# Substitutions in a minibinder against a phage tail assembly chaperone

The starting design is a 65-residue helical minibinder that sits against helices and loops of a phage tail assembly chaperone from Methylocystaceae.

Target sequence, possibly one domain of the protein: MKLSAIKIDAAKLEEGAWVGDIPELEGVRFKVRGIGNTDYRRLQNKLILAVPRKNRRNGLSVEDQTRIESRCIIDTILLDWDGIEGDDGNPLAFSKEAATDLIADPDFVALRGGILYAASIVAEENGDDEEAVEGNSETASAGT

Starting design: SRRARVEEIARRLAAARSLAEQAAIIRSAFPGIDEKDLFNAQSGGKPFVYRLLERLLRRQRRRRR

In silico complex, binder last:
């Protein structure tokens, strides 16, 4: 395996990239940092562990999920968007304030999911290109 | 195949009727999964969860080698 195939493009993880063709969000693009970025991993872990263990044993409440994901997305993932329209048909301009209001709203689960999807694309494109060289999708040879 | 396994796990998660059932499905598929990955599997939208499951299965295969 070549060294370049092992190398993760840390600049894209930290500086972000535009991602389009998001399922369930036609015509929307997000500029996002990769979900593997250090700030996201540290903040998400901190916020999850701040919830008492009894309240996260089988998963966090929807309220805690919304709060934690919204904070992480705003602080460490989302940089810009394009293709979101208001009810009047005019483009909704990106701002951290607008994003905070929408992402914190539990009624916008699809928006948060789309942003996380985009961030996973950025992370996987920088880490998954080598997969075809190492061997492919797992089959019966996985030893089960 | 990995894709077929992802679809099966995702189908079971979509049919689950409680957070406890979802957690049991995930922990059965990925013994020793950490709390961050469990959180992401329960709180992400369908497209994100599909990709997460692929990554977890890929990681699981690598660990067994």
């Amino acid at each position: 395996m070549k060294l370049s195939a092992i190398k993760i493009d840390a600049a894209k993880l930290e500086e972000g990239a535009w991602v389009g063709d998001i399922p369930e969000l036609e015509g929307v693009r997000f500029k996002v940092r990769g979900i593997g970025n250090t700030d996201y991993r540290r903040l998400q872990n901190k916020l999850i562990l701040a919830v008492p263990r009894k309240n996260r044993r089988n998963g966090l409440s929807v309220e805690d999920q919304t709060r934690i994901e919204s904070r992480c997305i705003i602080d460490t993932i989302l940089l810009d968007w394009d293709g979101i329209e208001g009810d009047d048909g005019n483009p909704l301009a990106f701002s951290k304030e607008a994003a905070t209001d929408l992402i914190a709203d539990p009624d916008f689960v699809a928006l948060r999911g789309g942003i996380l999807y985009a961030a996973s694309i950025v992370a996987e494109e920088n880490g998954d290109d080598e997969e075809a060289v190492e061997g492919n999708s797992e089959t019966a040879s996985a030893g089960t | 195949s990995r894709r077929a396994r992802v679809e099966e796990i995702a189908r079971r998660l979509a049919a689950a009727r409680s957070l406890a059932e979802q957690a049991a499905i995930i922990r059965s598929a990925f013994p020793g999964i950490d709390e961050k990955d469990l959180f992401n599997a329960q709180s992400g939208g369908k497209p994100f969860v599909y990709r997460l499951l692929e990554r977890l299965l890929r990681r699981q295969r690598r660990r067994r080698r």

Every structure here is computed, and the binding outcomes come from assessing those predicted interfaces, not from measurements.

On binder helix 3, Phe39 nestles among the target's Gln44, Ile48, Leu60, Gln65, Ile68 and Glu69, and Asn40 hydrogen-bonds to target Gln44. Binder helix 4 lays Pro47, Phe48 and Arg51 across a second patch around target Leu116, Tyr117 and Ile121. Binder helix 2 rests against the target loop containing Arg57 and Asn58.

Each mutant is made from, and compared with, the current lead, which at first is the starting design.

## S43L

Binder Ser43 sits in a loop, touching target Gln65 and hydrogen-bonding to Glu69. With leucine there, the mutant is predicted to bind worse. Its placement on the target is uncertain, but leucine has no hydroxyl to offer the carboxylate, so the lost hydrogen bond is a likely cause.

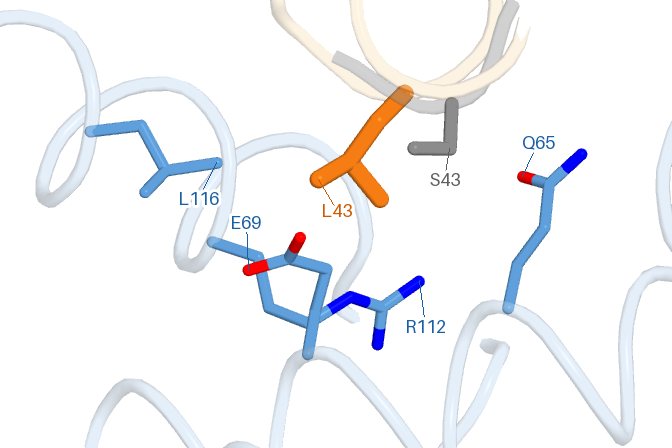
S43L, with the old side chain in gray, the new one in orange, and target Gln65, Glu69, Arg112 and Leu116 in blue. These views use one predicted model apiece and draw its polar contacts as dashes; the text counts only contacts that most of the models share.

## F39L

This substitution puts a smaller hydrophobic residue in place of binder Phe39, whose ring lies against target Ile48, Leu60, Ile68 and their polar neighbors. Predicted affinity decreases. No reliable complex emerges, though leucine plausibly covers too little of this broad patch.

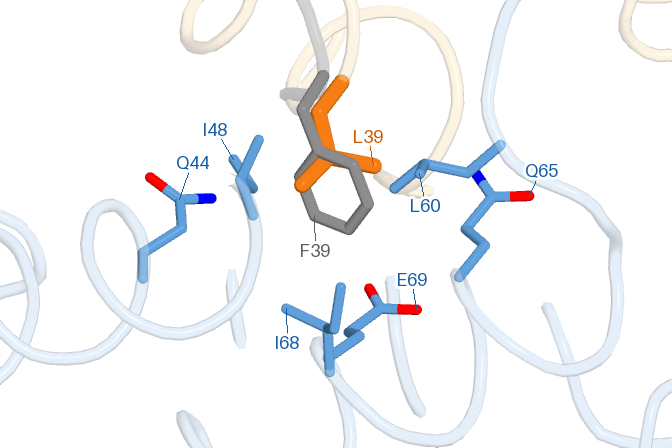
F39L among target Gln44, Ile48, Leu60, Gln65, Ile68 and Glu69.

## L19R and F39E

Charges replace two binder residues: Leu19 in helix 2, which grazes target Asn58, Gly59, Leu60 and Gln65, and Phe39 in its partly hydrophobic site. The mutant underperforms in silico and cannot be placed with confidence. Burying a carboxylate near target Glu69 could be costly, but the two substitutions are not tested separately.

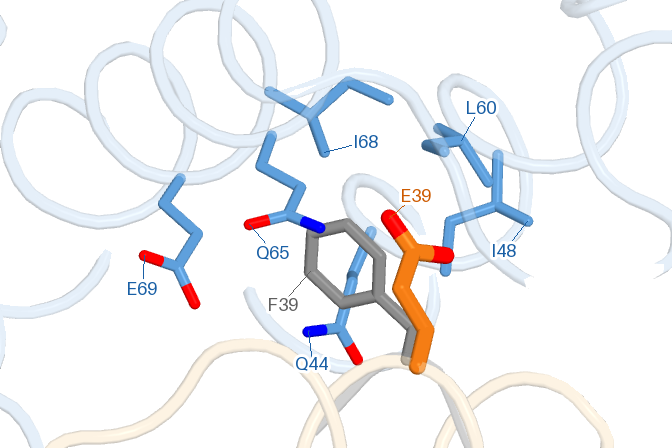
F39E laid onto the earlier design's pose, beside target Ile48, Leu60, Ile68 and Glu69.

## F39Q

Here a neutral amide replaces the binder ring that contacts target Ile48, Leu60 and Ile68. The predicted effect is negative. The new contacts are unresolved, but glutamine is probably too polar for these aliphatic side chains, even without a charge.

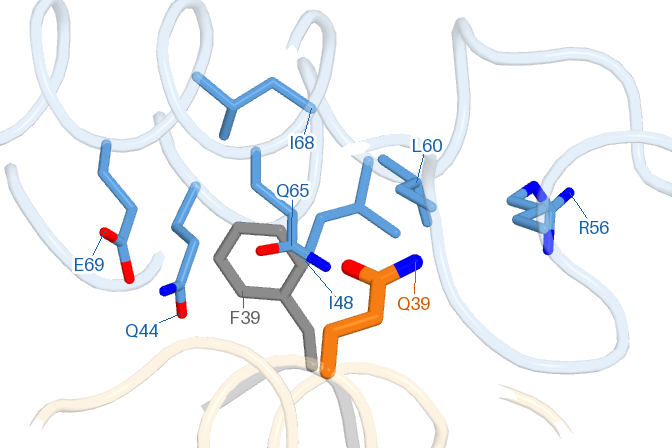
F39Q overlaid on the earlier design's pose, with target Gln44, Ile48, Leu60 and Ile68.

## F39N

Asparagine puts a shorter amide at binder position 39, where phenylalanine spans the gap between target Ile48 and Ile68. This substitution is predicted to be damaging, and the binding mode is unclear. It presumably sacrifices both reach and nonpolar surface.

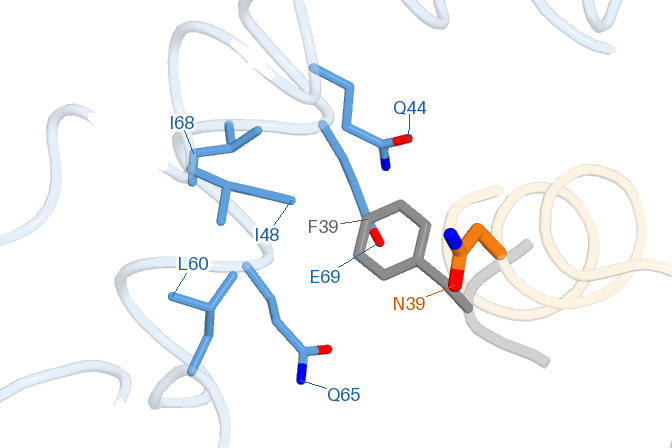
F39N surrounded by target Ile48, Leu60, Gln65 and Ile68.

## K36Q and K46N

Two binder lysines become amides: Lys36 in helix 3 brushes target Gln44 and Ile48, and Lys46 in helix 4 just reaches target Glu24. Predicted affinity is essentially unchanged, and neither substitution is kept. The marginal original contacts would fit that result, although there is no dependable model of the mutant complex to check.

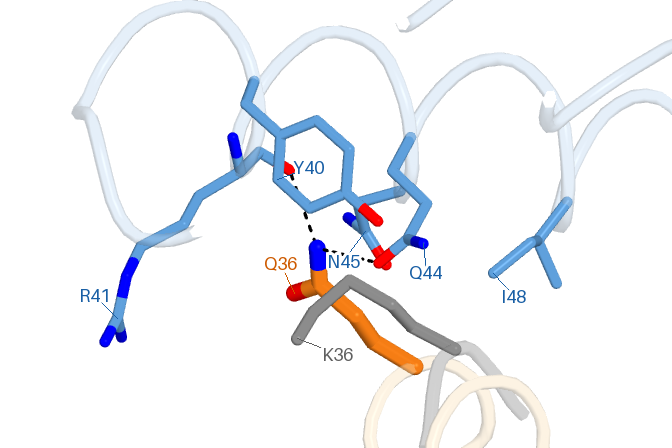
K36Q near target Tyr40, Arg41, Gln44 and Ile48.

## F39W

Tryptophan enlarges the aromatic side chain that binder Phe39 sets between target Ile48, Leu60 and Ile68. The mutant is predicted to bind worse. Its geometry is uncertain, but the indole may be too bulky. Taken with the smaller and polar replacements, this suggests that the site selects for phenylalanine's shape as well as its hydrophobicity.

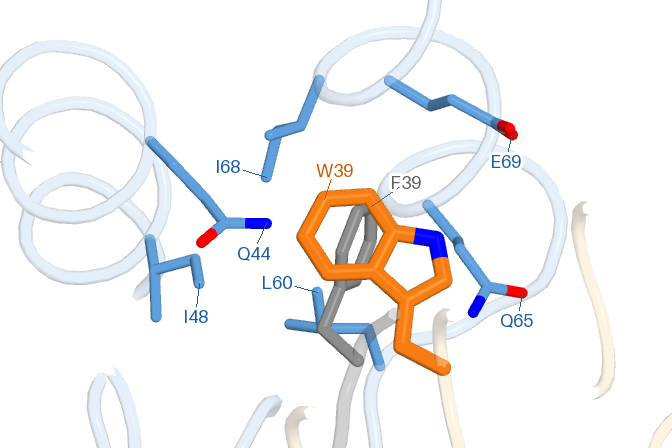
F39W with target Gln44, Ile48, Leu60 and Ile68.

## A20M

Binder Ala20, in helix 2, rests against target Asn58. Methionine here underperforms in silico, with no well-defined docking. A long side chain may not fit where the helix approaches the target loop so closely.

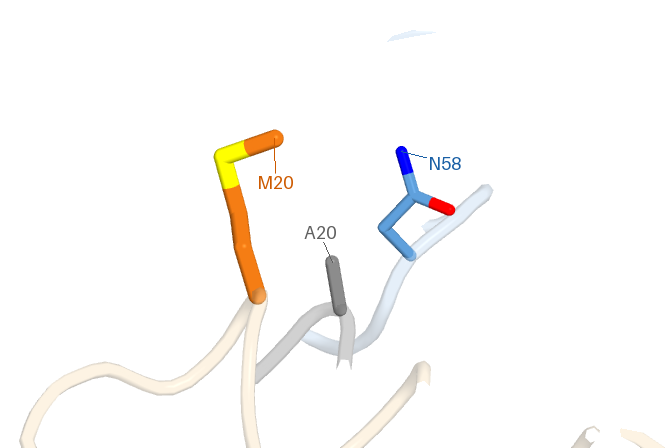
A20M next to target Asn58.

## K46N

The substitution of binder Lys46, which lightly contacts target Glu24, now appears alone. Predicted affinity decreases, and the complex is poorly defined. Losing a positive charge near an acidic residue may matter. The earlier neutral pair hints that K36Q offsets this cost, though no contacts show how.

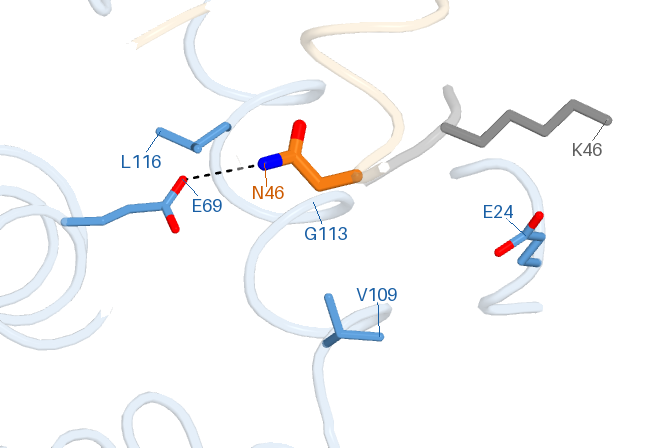
K46N with target Glu24, Glu69, Val109 and Leu116.

## R27G

Glycine removes the side chain of binder Arg27, which hydrogen-bonds from helix 2 to the backbone of target Arg57. The substitution is predicted to be tolerated, with no real gain, and is not carried forward. That hydrogen bond seems dispensable, although the mutant's position on the target is uncertain.

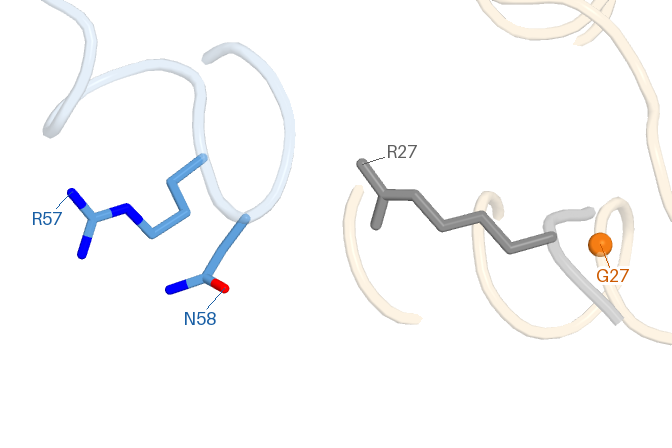
R27G beside target Arg57 and Asn58.

## R27L and R58M

Hydrophobic residues replace two binder arginines: Arg27, bonded to the target's Arg57 backbone, and Arg58 in helix 4, which skims target Glu131. Together their predicted effect is negative, and no trustworthy arrangement results. Since position 27 tolerates glycine, the lost hydrogen bond alone is an unlikely explanation. Leucine itself or the reduced positive charge could be responsible.

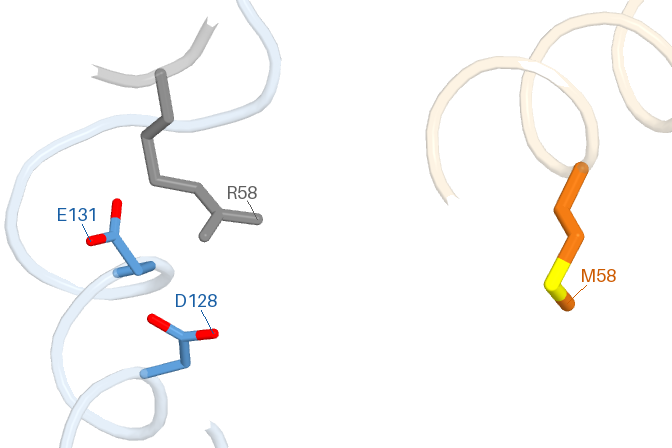
R58M laid onto the earlier design's pose, near target Asp128 and Glu131.

## D34S and R55K

Neither binder Asp34, in the loop before helix 3, nor binder Arg55, in helix 4, holds a consistent contact with the target. The double mutant is predicted to bind better and becomes the current lead. Ser34 and Lys55 also lack persistent partners in this model, so contacts do not explain the gain, and neither substitution can take sole credit.

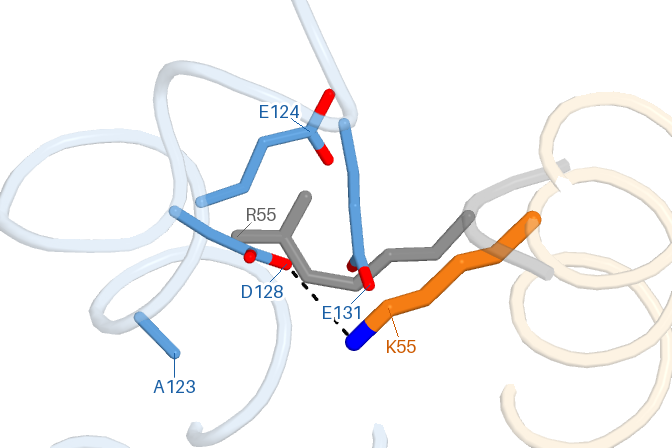
R55K with target Ala123, Glu124, Asp128 and Glu131.

## R58H

In the current lead, binder Arg58 has no stable partner on the target. Histidine in its place is predicted to be damaging and leaves the docking unresolved. Direct contacts offer no explanation. Weaker long-range attraction to the acidic stretch around target Glu131 would fit both this mutant and the one containing R58M.

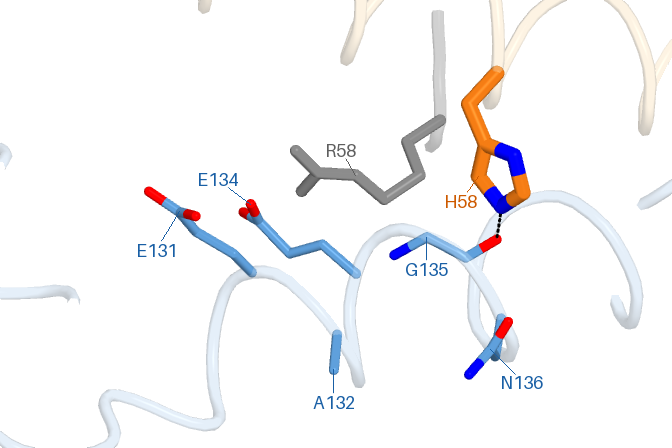
R58H near target Glu131, Ala132 and Glu134.

## K36F

An aromatic ring replaces binder Lys36, which makes only glancing contact with target Gln44 and Ile48. Predicted affinity increases sharply, and this mutant becomes the current lead.

Phe36 lies against target Tyr40, Arg41 and Gln44, and the binder shifts. Binder Asn40 gains packing and a hydrogen bond with target Tyr40, while binder Leu19 settles against target Gln65. Binder Ala23, Arg27 and Glu35 lose their respective contacts with target Asn58, Arg57 and Arg56. The ring probably suits the flat tyrosine and the arginine's aliphatic stem, and the closer fit to this helix appears to outweigh the lost loop contacts.

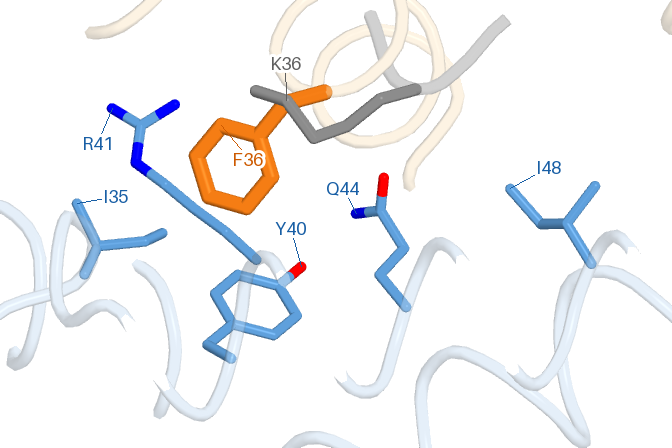
K36F with target Tyr40, Arg41, Gln44 and Ile48.

## E35S

Binder Glu35, in helix 3, no longer forms its original salt bridge with target Arg56 and only grazes Gln44. The serine mutant outperforms the current lead in silico and replaces it. Ser35 touches target Gln44 just as lightly, so no new contact explains this. Shedding an unpaired negative charge near an acidic target may help.

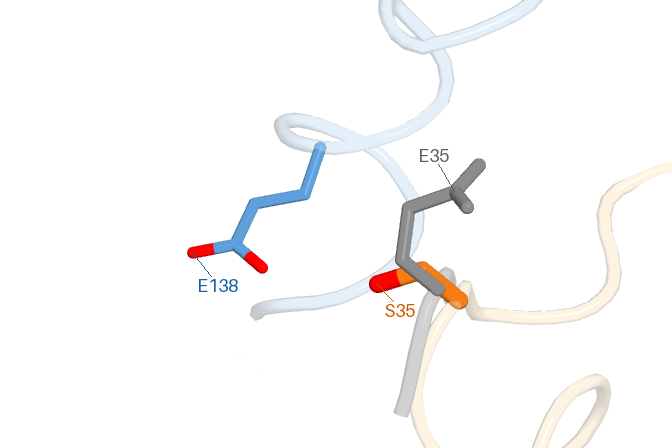
E35S shown with target Glu138.

## F48Y

This substitution adds a hydroxyl to binder Phe48, which sits against target Ile35, Leu116, Tyr117 and Ser120. The mutant is predicted to bind far worse.

Tyr48 keeps those neighbors and adds target Gly113, but the binder moves. Binder Ser43 gains packing with target Glu69, and binder Lys46 forms a salt bridge with target Glu24. Meanwhile, binder Leu19 and Pro47 lose their packing with target Leu60 and Glu24, respectively. The hydroxyl may be hard to accommodate in this largely nonpolar site. Added contacts do not necessarily mean a better fit.

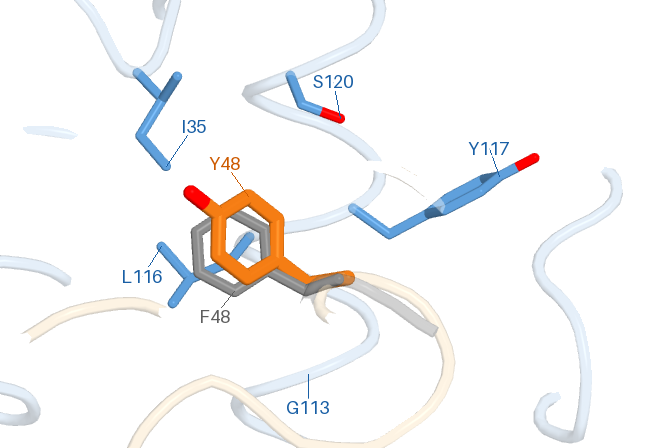
F48Y among target Ile35, Gly113, Leu116, Tyr117 and Ser120.

## L19I and S34A

Binder Leu19 now fits against target Leu60, Val62 and Gln65, while binder Ser34 has no lasting target contact. Changing them to isoleucine and alanine has a strongly negative predicted effect, and no credible complex is obtained. Isoleucine's branching near the backbone could spoil the packing, or alanine could remove a serine cap at the start of helix 3. This mutant cannot distinguish the two.

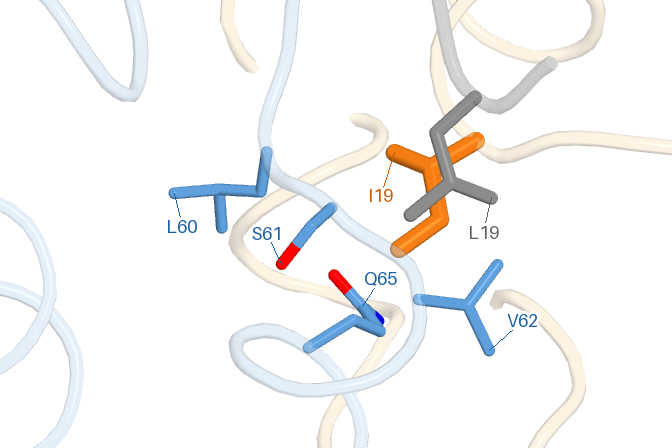
L19I superposed on the earlier design's pose, with target Leu60, Ser61, Val62 and Gln65.

## F48P

Proline replaces the ring of binder Phe48 that meets target Ile35, Leu116, Tyr117 and Ser120. Predicted affinity decreases steeply, leaving the binder's placement in doubt. Proline removes the aromatic surface and lacks a backbone amide hydrogen, so it may also distort helix 4.

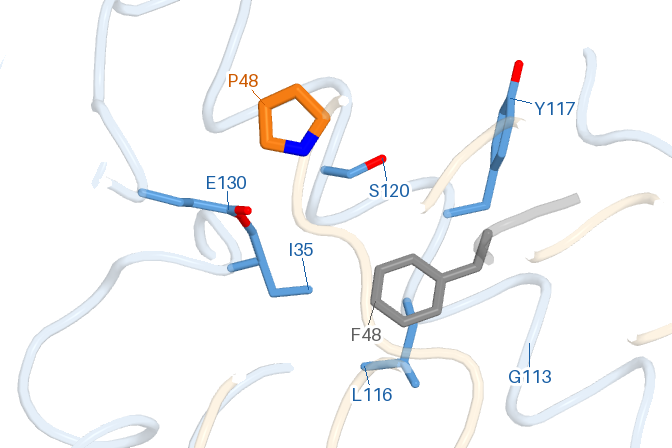
F48P with target Ile35, Leu116, Tyr117 and Ser120.

## The design with D34S, E35S, K36F and R55K

The best design overall carries these four substitutions. It is predicted to bind far better than the starting design, and its interface is modelled with confidence.

Final sequence: SRRARVEEIARRLAAARSLAEQAAIIRSAFPGISSFDLFNAQSGGKPFVYRLLEKLLRRQRRRRR

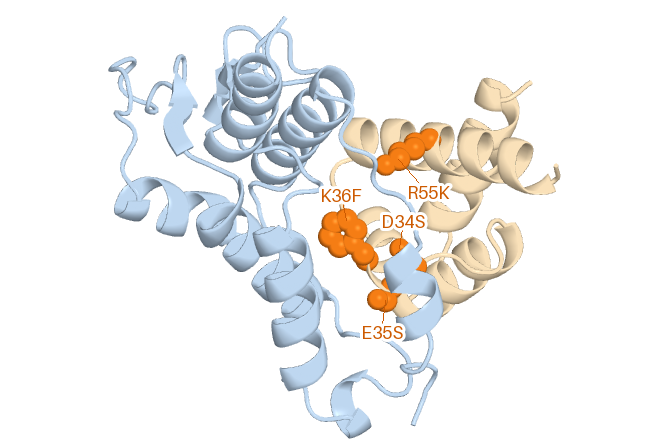
The whole final complex, with the target in pale blue, the binder in pale orange, and side chains that differ from the start as orange spheres.

## What this target wants from a binder

The predictions favor an interface built on three binder phenylalanines. Phe36 covers target Tyr40 and Arg41, Phe39 fills the patch around target Ile48, Leu60 and Ile68, and Phe48 meets target Ile35, Leu116 and Tyr117. Beside them, the models support leucine at binder position 19 and a small residue at 20.

Polar residues supply the surrounding contacts. Binder Asn40 hydrogen-bonds to target Tyr40 and Gln44, and binder Ser43 to target Glu69. In the final model, binder Arg51, Lys55 and Arg62 form salt bridges with target Glu124, Glu130 and Glu131, respectively, which argues for keeping helix 4 basic. The favored design also has small, neutral serines at 34 and 35.

The predictions disfavor smaller, larger or polar replacements for binder Phe39, tyrosine or proline at 48, bulky hydrophobic residues at 20 or 43, and losing the positive charge at 46 or 58 as a lone change.